# Side-chain preferences of a helical minibinder against a Paenibacillus chemotaxis protein

The target was a methyl-accepting chemotaxis protein from Paenibacillus sonchi, possibly a single domain of it: MFQANSNEVAESVKSLGEKSKEISTIINFINEIAGQTNLLSLNASIEAARAGEAGRGFAVVASEVKKLTDQTAMSGKQISEVIKNIQLESEISVNNVFKGEEEVLLGIRSVTEAGKAFEQIELAMSGVTAGWKV

The starting design was a 67-residue minibinder with two helices: MIDLIKKIKKKIISIAKQLQEKDEKISDDDDDDDSKDYEKKIKSLYEELKELLKDLRKLNSKLKSYV

In silico complex, binder last:
Amino acid sequence: MFQANSNEVAESVKSLGEKSKEISTIINFINEIAGQTNLLSLNASIEAARAGEAGRGFAVVASEVKKLTDQTAMSGKQISEVIKNIQLESEISVNNVFKGEEEVLLGIRSVTEAGKAFEQIELAMSGVTAGWKV
Amino acid sequence: MIDLIKKIKKKIISIAKQLQEKDEKISDDDDDDDSKDYEKKIKSLYEELKELLKDLRKLNSKLKSYV
Repeated sequence: MFQANSNEVAESVKSLGEKSKEISTIINFINEIAGQTNLLSLNASIEAARAGEAGRGFAVVASEVKKLTDQTAMSGKQISEVIKNIQLESEISVNNVFKGEEEVLLGIRSVTEAGKAFEQIELAMSGVTAGWKV
Repeated sequence: MIDLIKKIKKKIISIAKQLQEKDEKISDDDDDDDSKDYEKKIKSLYEELKELLKDLRKLNSKLKSYV
């Protein structure tokens, strides 16, 4: 029973690890987008200046693209930190489950040793009773 | 979400390459044609940039739902 619960916890941690890897991949792509958007924003500003009034709307949209990309990168960083904390807490929980399992096993051993001691007392009492009646 | 991110990346690269394309003036006498070609280039890029902005808003909204 206890080992079946430990297996379920281990499977949950494995699933969390796989999801964490997927999120890390997304964050890597977001970082690439942020770098490429900086280049795009700079070049767009240059081209907007060359176009004069015709380029003014273009420059505004390019600036908004950069702003949203920076916000997206910040959100990705926040998500990465949340996942890191959840993964750490999950590892602590797995360790606590294993410590609990070890304590149960030690408790079972202690009960077994007490049971053996009780059997020795019963045998001794039976010997005394038999000798007494004799 | 990975498909949306890849789409956005491809659009950014495409727009950035078009912005960096060198204007070559091989025609000896026609500056007006170069100016109209440049304005047509900027208008086309403006429309592509608006579509990129729309995709980025969608991505940002999805990411904020996780925070």

The site was an elongated helical surface, running from target I26 to I79, on which nonpolar residues such as F29, L40, F58 and L68 lay among polar and charged ones. All structures and outcomes here were computed, and no affinity was measured. Each step made one swap in the binder and was compared with the parent, the best design up to that point.

## Nonpolar contacts along both helices

The first step was I5->N, early in helix 1, where the isoleucine rested against target I26 and F29. The variant was annotated as affinity-lowering in the prediction. It could not be placed confidently on the target, probably because a polar amide is a poor partner for aliphatic and aromatic side chains.

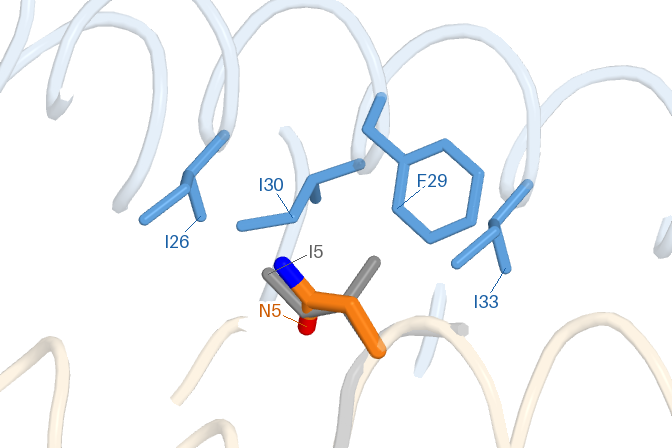
The I5->N swap near target I26, F29, I30 and I33, with the old side chain in gray, the new one in orange and target residues in blue. Dashes in these pictures mark polar contacts in a single prediction; a bond that most other predictions lack is treated as absent in the text.

Farther along helix 1, L19->N replaced a leucine that met target N43, A44, E47 and F58. Per the model, binding moved downward relative to the parent. No reliable pose emerged. Although some of these neighbors are polar, the shorter asparagine presumably could not reproduce the leucine's packing against A44 and F58.

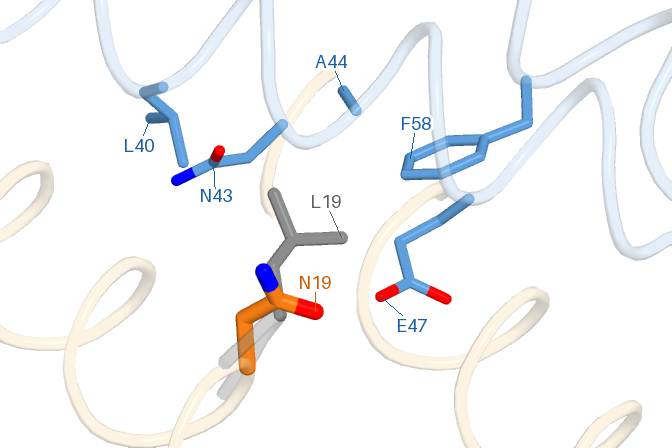
The L19->N swap near target N43, A44, E47 and F58.

The next step, L19->R, put a long, positive side chain in place of the same leucine. Once it was introduced, the design became a weaker predicted binder, again with an uncertain pose. Arginine might in principle have paired with target E47, but the two results together suggested that this position needed nonpolar bulk.

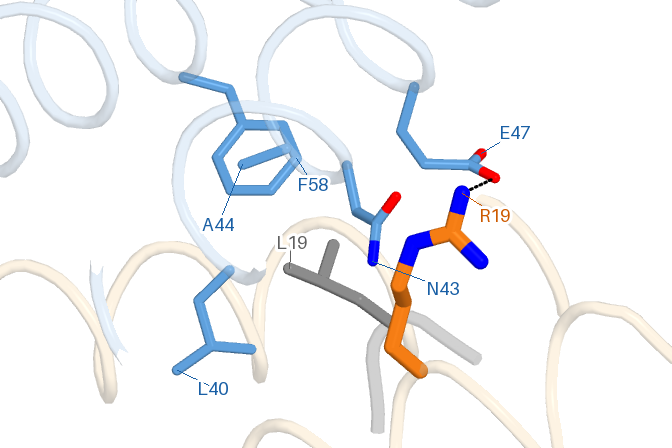
The L19->R swap near target A44, E47 and F58.

In the middle of helix 2, L49->P removed a leucine that lay against target F58, V61, A62 and V65. This variant was predicted to be affinity-lowering, and its placement was unresolved. Proline lacks a backbone amide hydrogen and tends to kink helices, so both lost packing and a distorted helix were plausible causes.

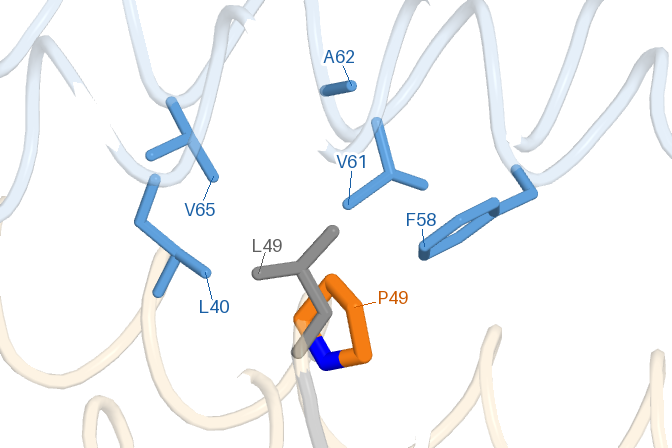
The L49->P swap near target F58, V61, A62 and V65.

At the end of helix 2, Y66->R exchanged a tyrosine that leaned on target I79. Modelled binding fell below that of the parent, and no dependable complex was obtained. A flexible, charged side chain probably covered the isoleucine less well than a flat ring.

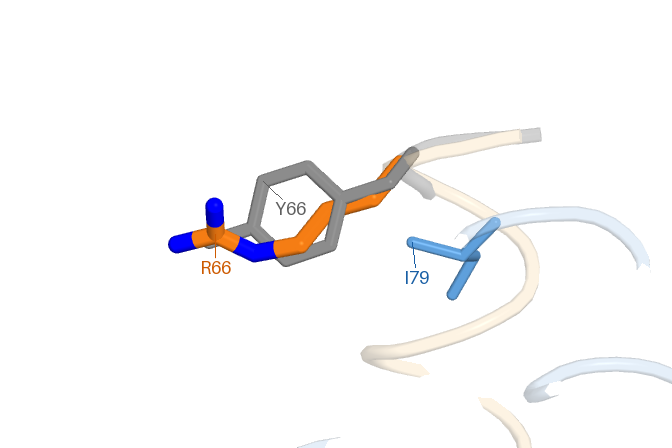
The Y66->R swap beside target I79.

## The interface margins and the surface around target L68

The swap V67->I enlarged the binder's last residue, which touched target Q78 and I79. The resulting design was predicted to bind neither more tightly nor more weakly. Isoleucine kept those contacts and also reached S75, but extra contact at a presumably mobile chain end seemed to be worth little. The parent kept its valine.

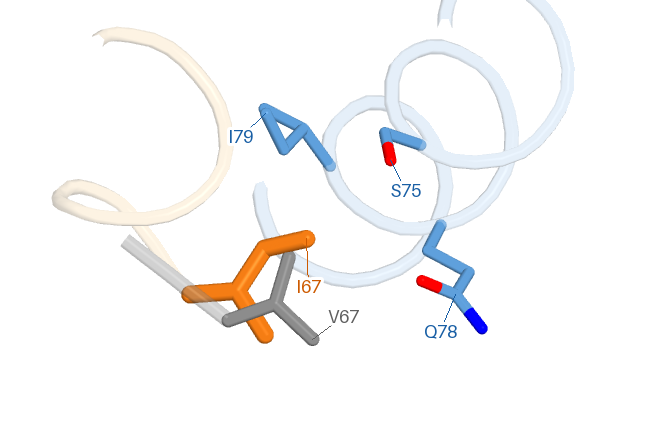
The V67->I swap near target S75, Q78 and I79.

Back in helix 1, I13->N altered a residue with no consistent target contact. The computed annotation was affinity-preserving, and the swap was not retained. Asparagine only grazed target Q36. The contrast with I5->N suggested that the cost of this substitution depended on whether the isoleucine lay in the interface.

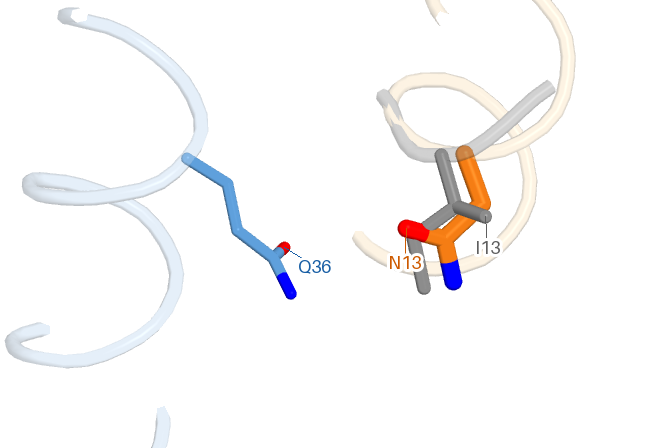
The I13->N swap near target Q36.

In helix 2, R57->K shortened an arginine that lay across target L68. According to the model, binding moved neither up nor down, and the parent stood. Lysine maintained the L68 contact, probably because it too has a long hydrocarbon stem beneath its charge.

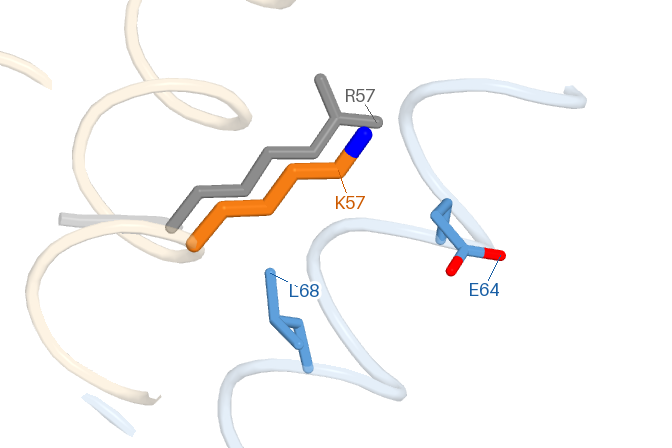
The R57->K swap near target E64 and L68.

The same arginine was then changed by R57->V. With valine in place, the binder was expected to be weaker, and it had no well-defined pose. Nonpolar character alone was evidently insufficient. A short, branched side chain may have failed to reach L68, or may have suited the helix less well.

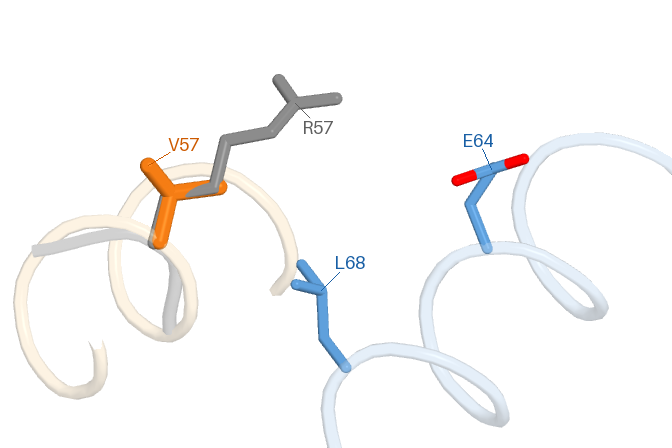
The R57->V swap near target E64 and L68.

One turn earlier, L53->V trimmed a leucine that contacted target E64, V65 and L68. The variant was annotated as affinity-enhancing by the model and became the parent. Valine kept E64 and L68 but no longer touched V65. That target residue also lost contact with binder L49 and met L52 instead, while binder N60 gained hydrogen bonds to the backbone of target L68 and T72. The smaller side chain may have let helix 2 settle into a better fit.

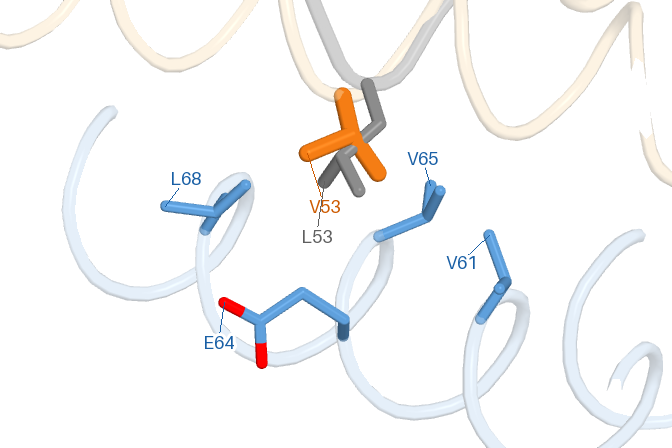
The L53->V swap near target V61, E64, V65 and L68.

## Contacts near target L40 and T72, and the start of helix 2

The swap I15->W placed a large aromatic residue in helix 1, where isoleucine had packed against target L40. Predicted binding moved sharply downward from the new parent. The model found no convincing pose, most likely because the rigid indole ring did not fit the space that isoleucine had filled.

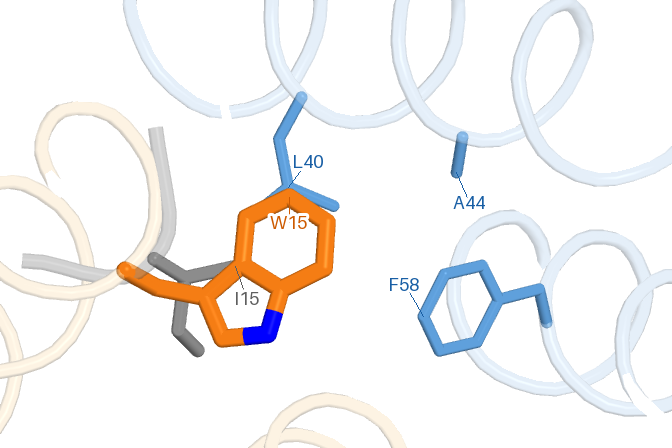
The I15->W swap near target L40, A44 and F58.

Near the start of helix 2, D34->A removed a charge from a run of aspartates, at a position lacking any stable target contact. The design became neither a tighter nor a weaker binder in the calculation, and the swap was set aside. Alanine also stayed clear of the target, consistent with a position outside the interface.

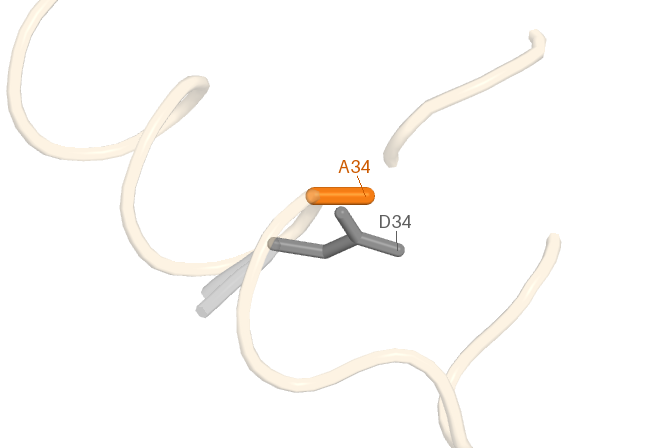
The D34->A swap, with no target residue close enough to be drawn.

Late in helix 2, N60->T replaced an asparagine that packed against target T72 and hydrogen-bonded both to it and to the backbone of L68. The prediction classed this variant as affinity-lowering and left its pose uncertain. Threonine is also polar, but its hydroxyl probably could not match the reach and geometry of an amide.

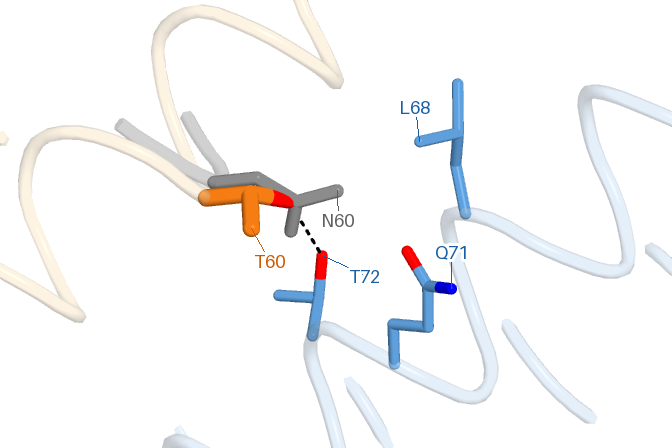
The N60->T swap near target L68, Q71 and T72.

## The surface around target F58

The swap L45->F enlarged a helix 2 leucine that sat against target F58. Per the model, binding declined relative to the parent. No trustworthy arrangement was found, and so nothing indicated that the rings had stacked. As at position 15, an aromatic side chain may have crowded a space suited to an aliphatic one.

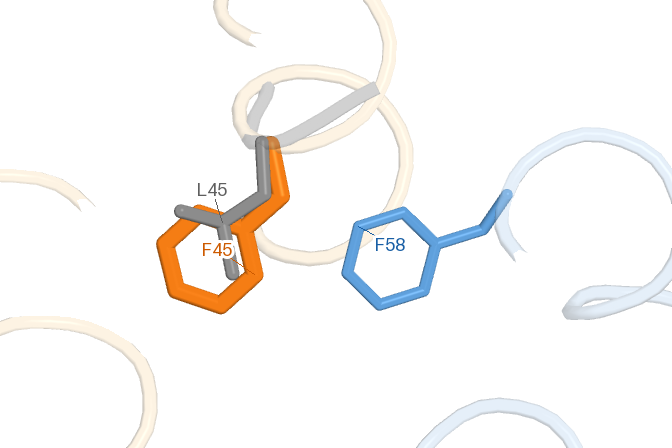
The L45->F swap beside target F58.

Earlier in that helix, E39->D shortened a glutamate that touched target A54. Once it was introduced, expected binding was about the same, and the parent was unchanged. Aspartate no longer held the A54 contact, which therefore appeared to contribute little.

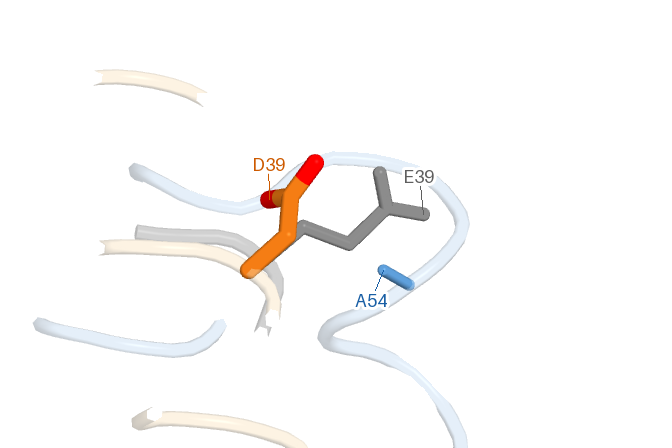
The E39->D swap near target A54.

The next step, Y46->E, put an acidic residue in place of a helix 2 tyrosine that covered target G57, F58 and V61. This variant was annotated as strongly affinity-enhancing in the prediction and was carried forward as the parent. Glutamate still lay against G57 and F58, lost V61 and formed no salt bridge with the target. These contacts did not explain so large a gain, although relief of crowding by the ring was one possibility.

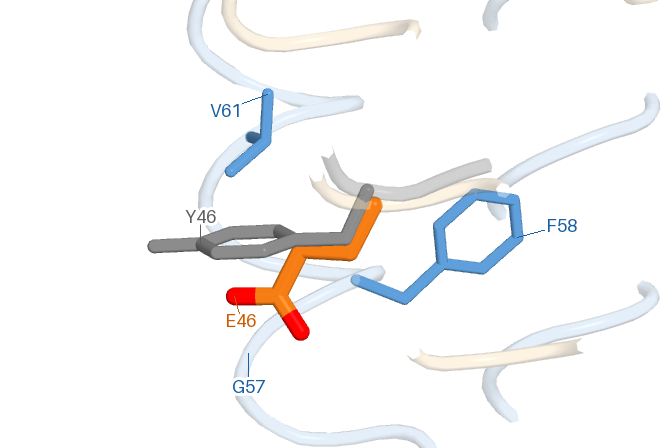
The Y46->E swap near target G57, F58 and V61.

## The binder's N terminus and the edge near target E64

At the start of helix 1, I2->A cut back an isoleucine that touched target I26. Computed binding shifted neither up nor down, and the swap was not kept. Alanine lost the I26 contact. Elsewhere, binder I42 gained contact with target A51, and binder D23 lost its salt bridge to target R50. These changes were either minor or offset one another.

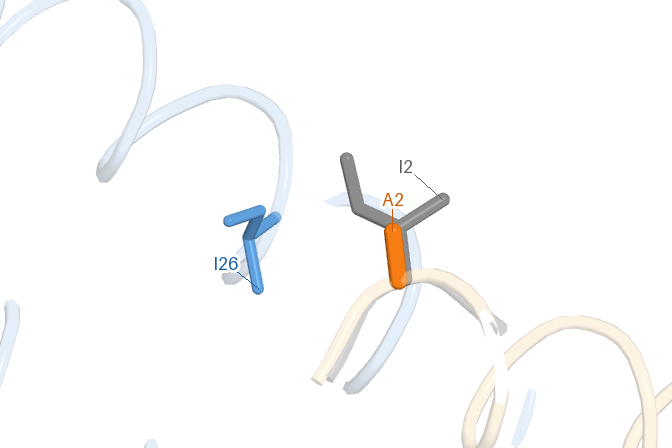
The I2->A swap near target I26.

The swap I5->L returned to a position where, in this parent, isoleucine packed against target F29 and I33. With leucine there, the design became a tighter predicted binder and replaced the parent. Leucine kept both contacts and added I30, while binder K9 came to rest on target F29. Taken with the asparagine result, this suggested that the patch favored a nonpolar residue and that leucine's more distant branch point fitted it better.

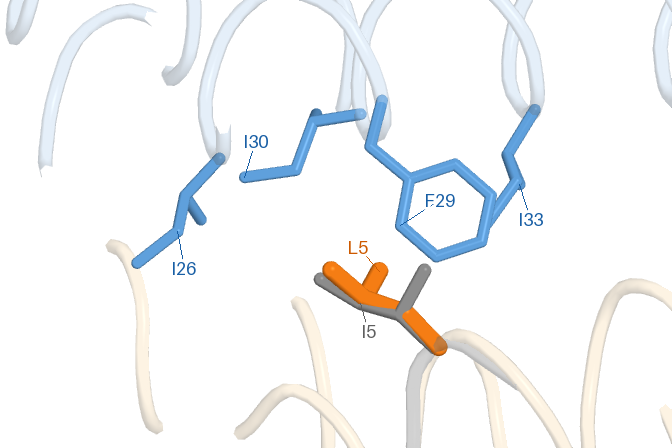
The I5->L swap near target I26, F29, I30 and I33.

In helix 2, R57->Q neutralized an arginine that by now formed a salt bridge with target E64 as well as lying on L68. The variant was predicted to be affinity-preserving, so arginine stayed. Glutamine kept the L68 contact without the salt bridge. Because lysine and glutamine were tolerated and valine was not, a long, unbranched stem appeared to matter more than charge.

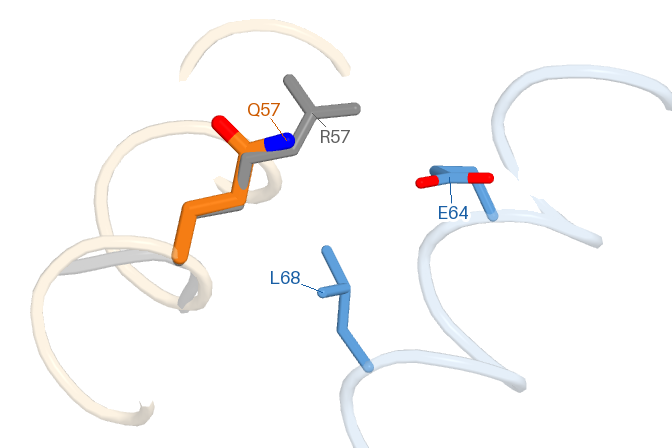
The R57->Q swap near target E64 and L68.

## The resulting interface

The best design overall carried L53->V, Y46->E and I5->L: MIDLLKKIKKKIISIAKQLQEKDEKISDDDDDDDSKDYEKKIKSLEEELKELVKDLRKLNSKLKSYV

It was predicted to bind far better than the starting design, and its interface was modelled with confidence.

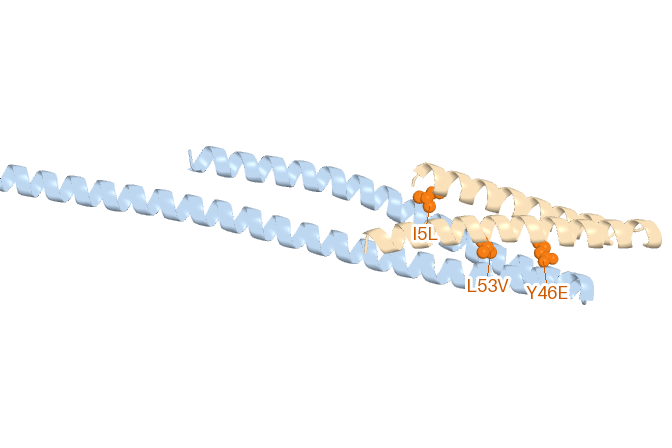
The whole final complex, with the target in pale blue, the binder in pale orange and the side chains that differ from the start as orange spheres.

For this target, the predictions favored medium-sized aliphatic side chains along the center of the interface. These were binder L5 against target F29, I30 and I33, binder I15 against L40, and binder L19, L45 and L49 around F58. Binder Y66 against target I79 was preferred to arginine. In helix 2, less bulk could help, with valine favored over leucine at position 53 and glutamate strongly favored over tyrosine at 46.

Among polar residues, the predictions favored asparagine at binder position 60, hydrogen-bonded around target T72, and a long side chain at 57, charged or not, to lie across L68. Positions 2, 13, 34, 39 and 67 tolerated the swaps tried but offered no gain. The changes to avoid, according to the model, were polar or charged residues at 5, 19 and 66, proline at 49, short branched residues at 57 and 60, and aromatic bulk at 45 and, above all, at 15.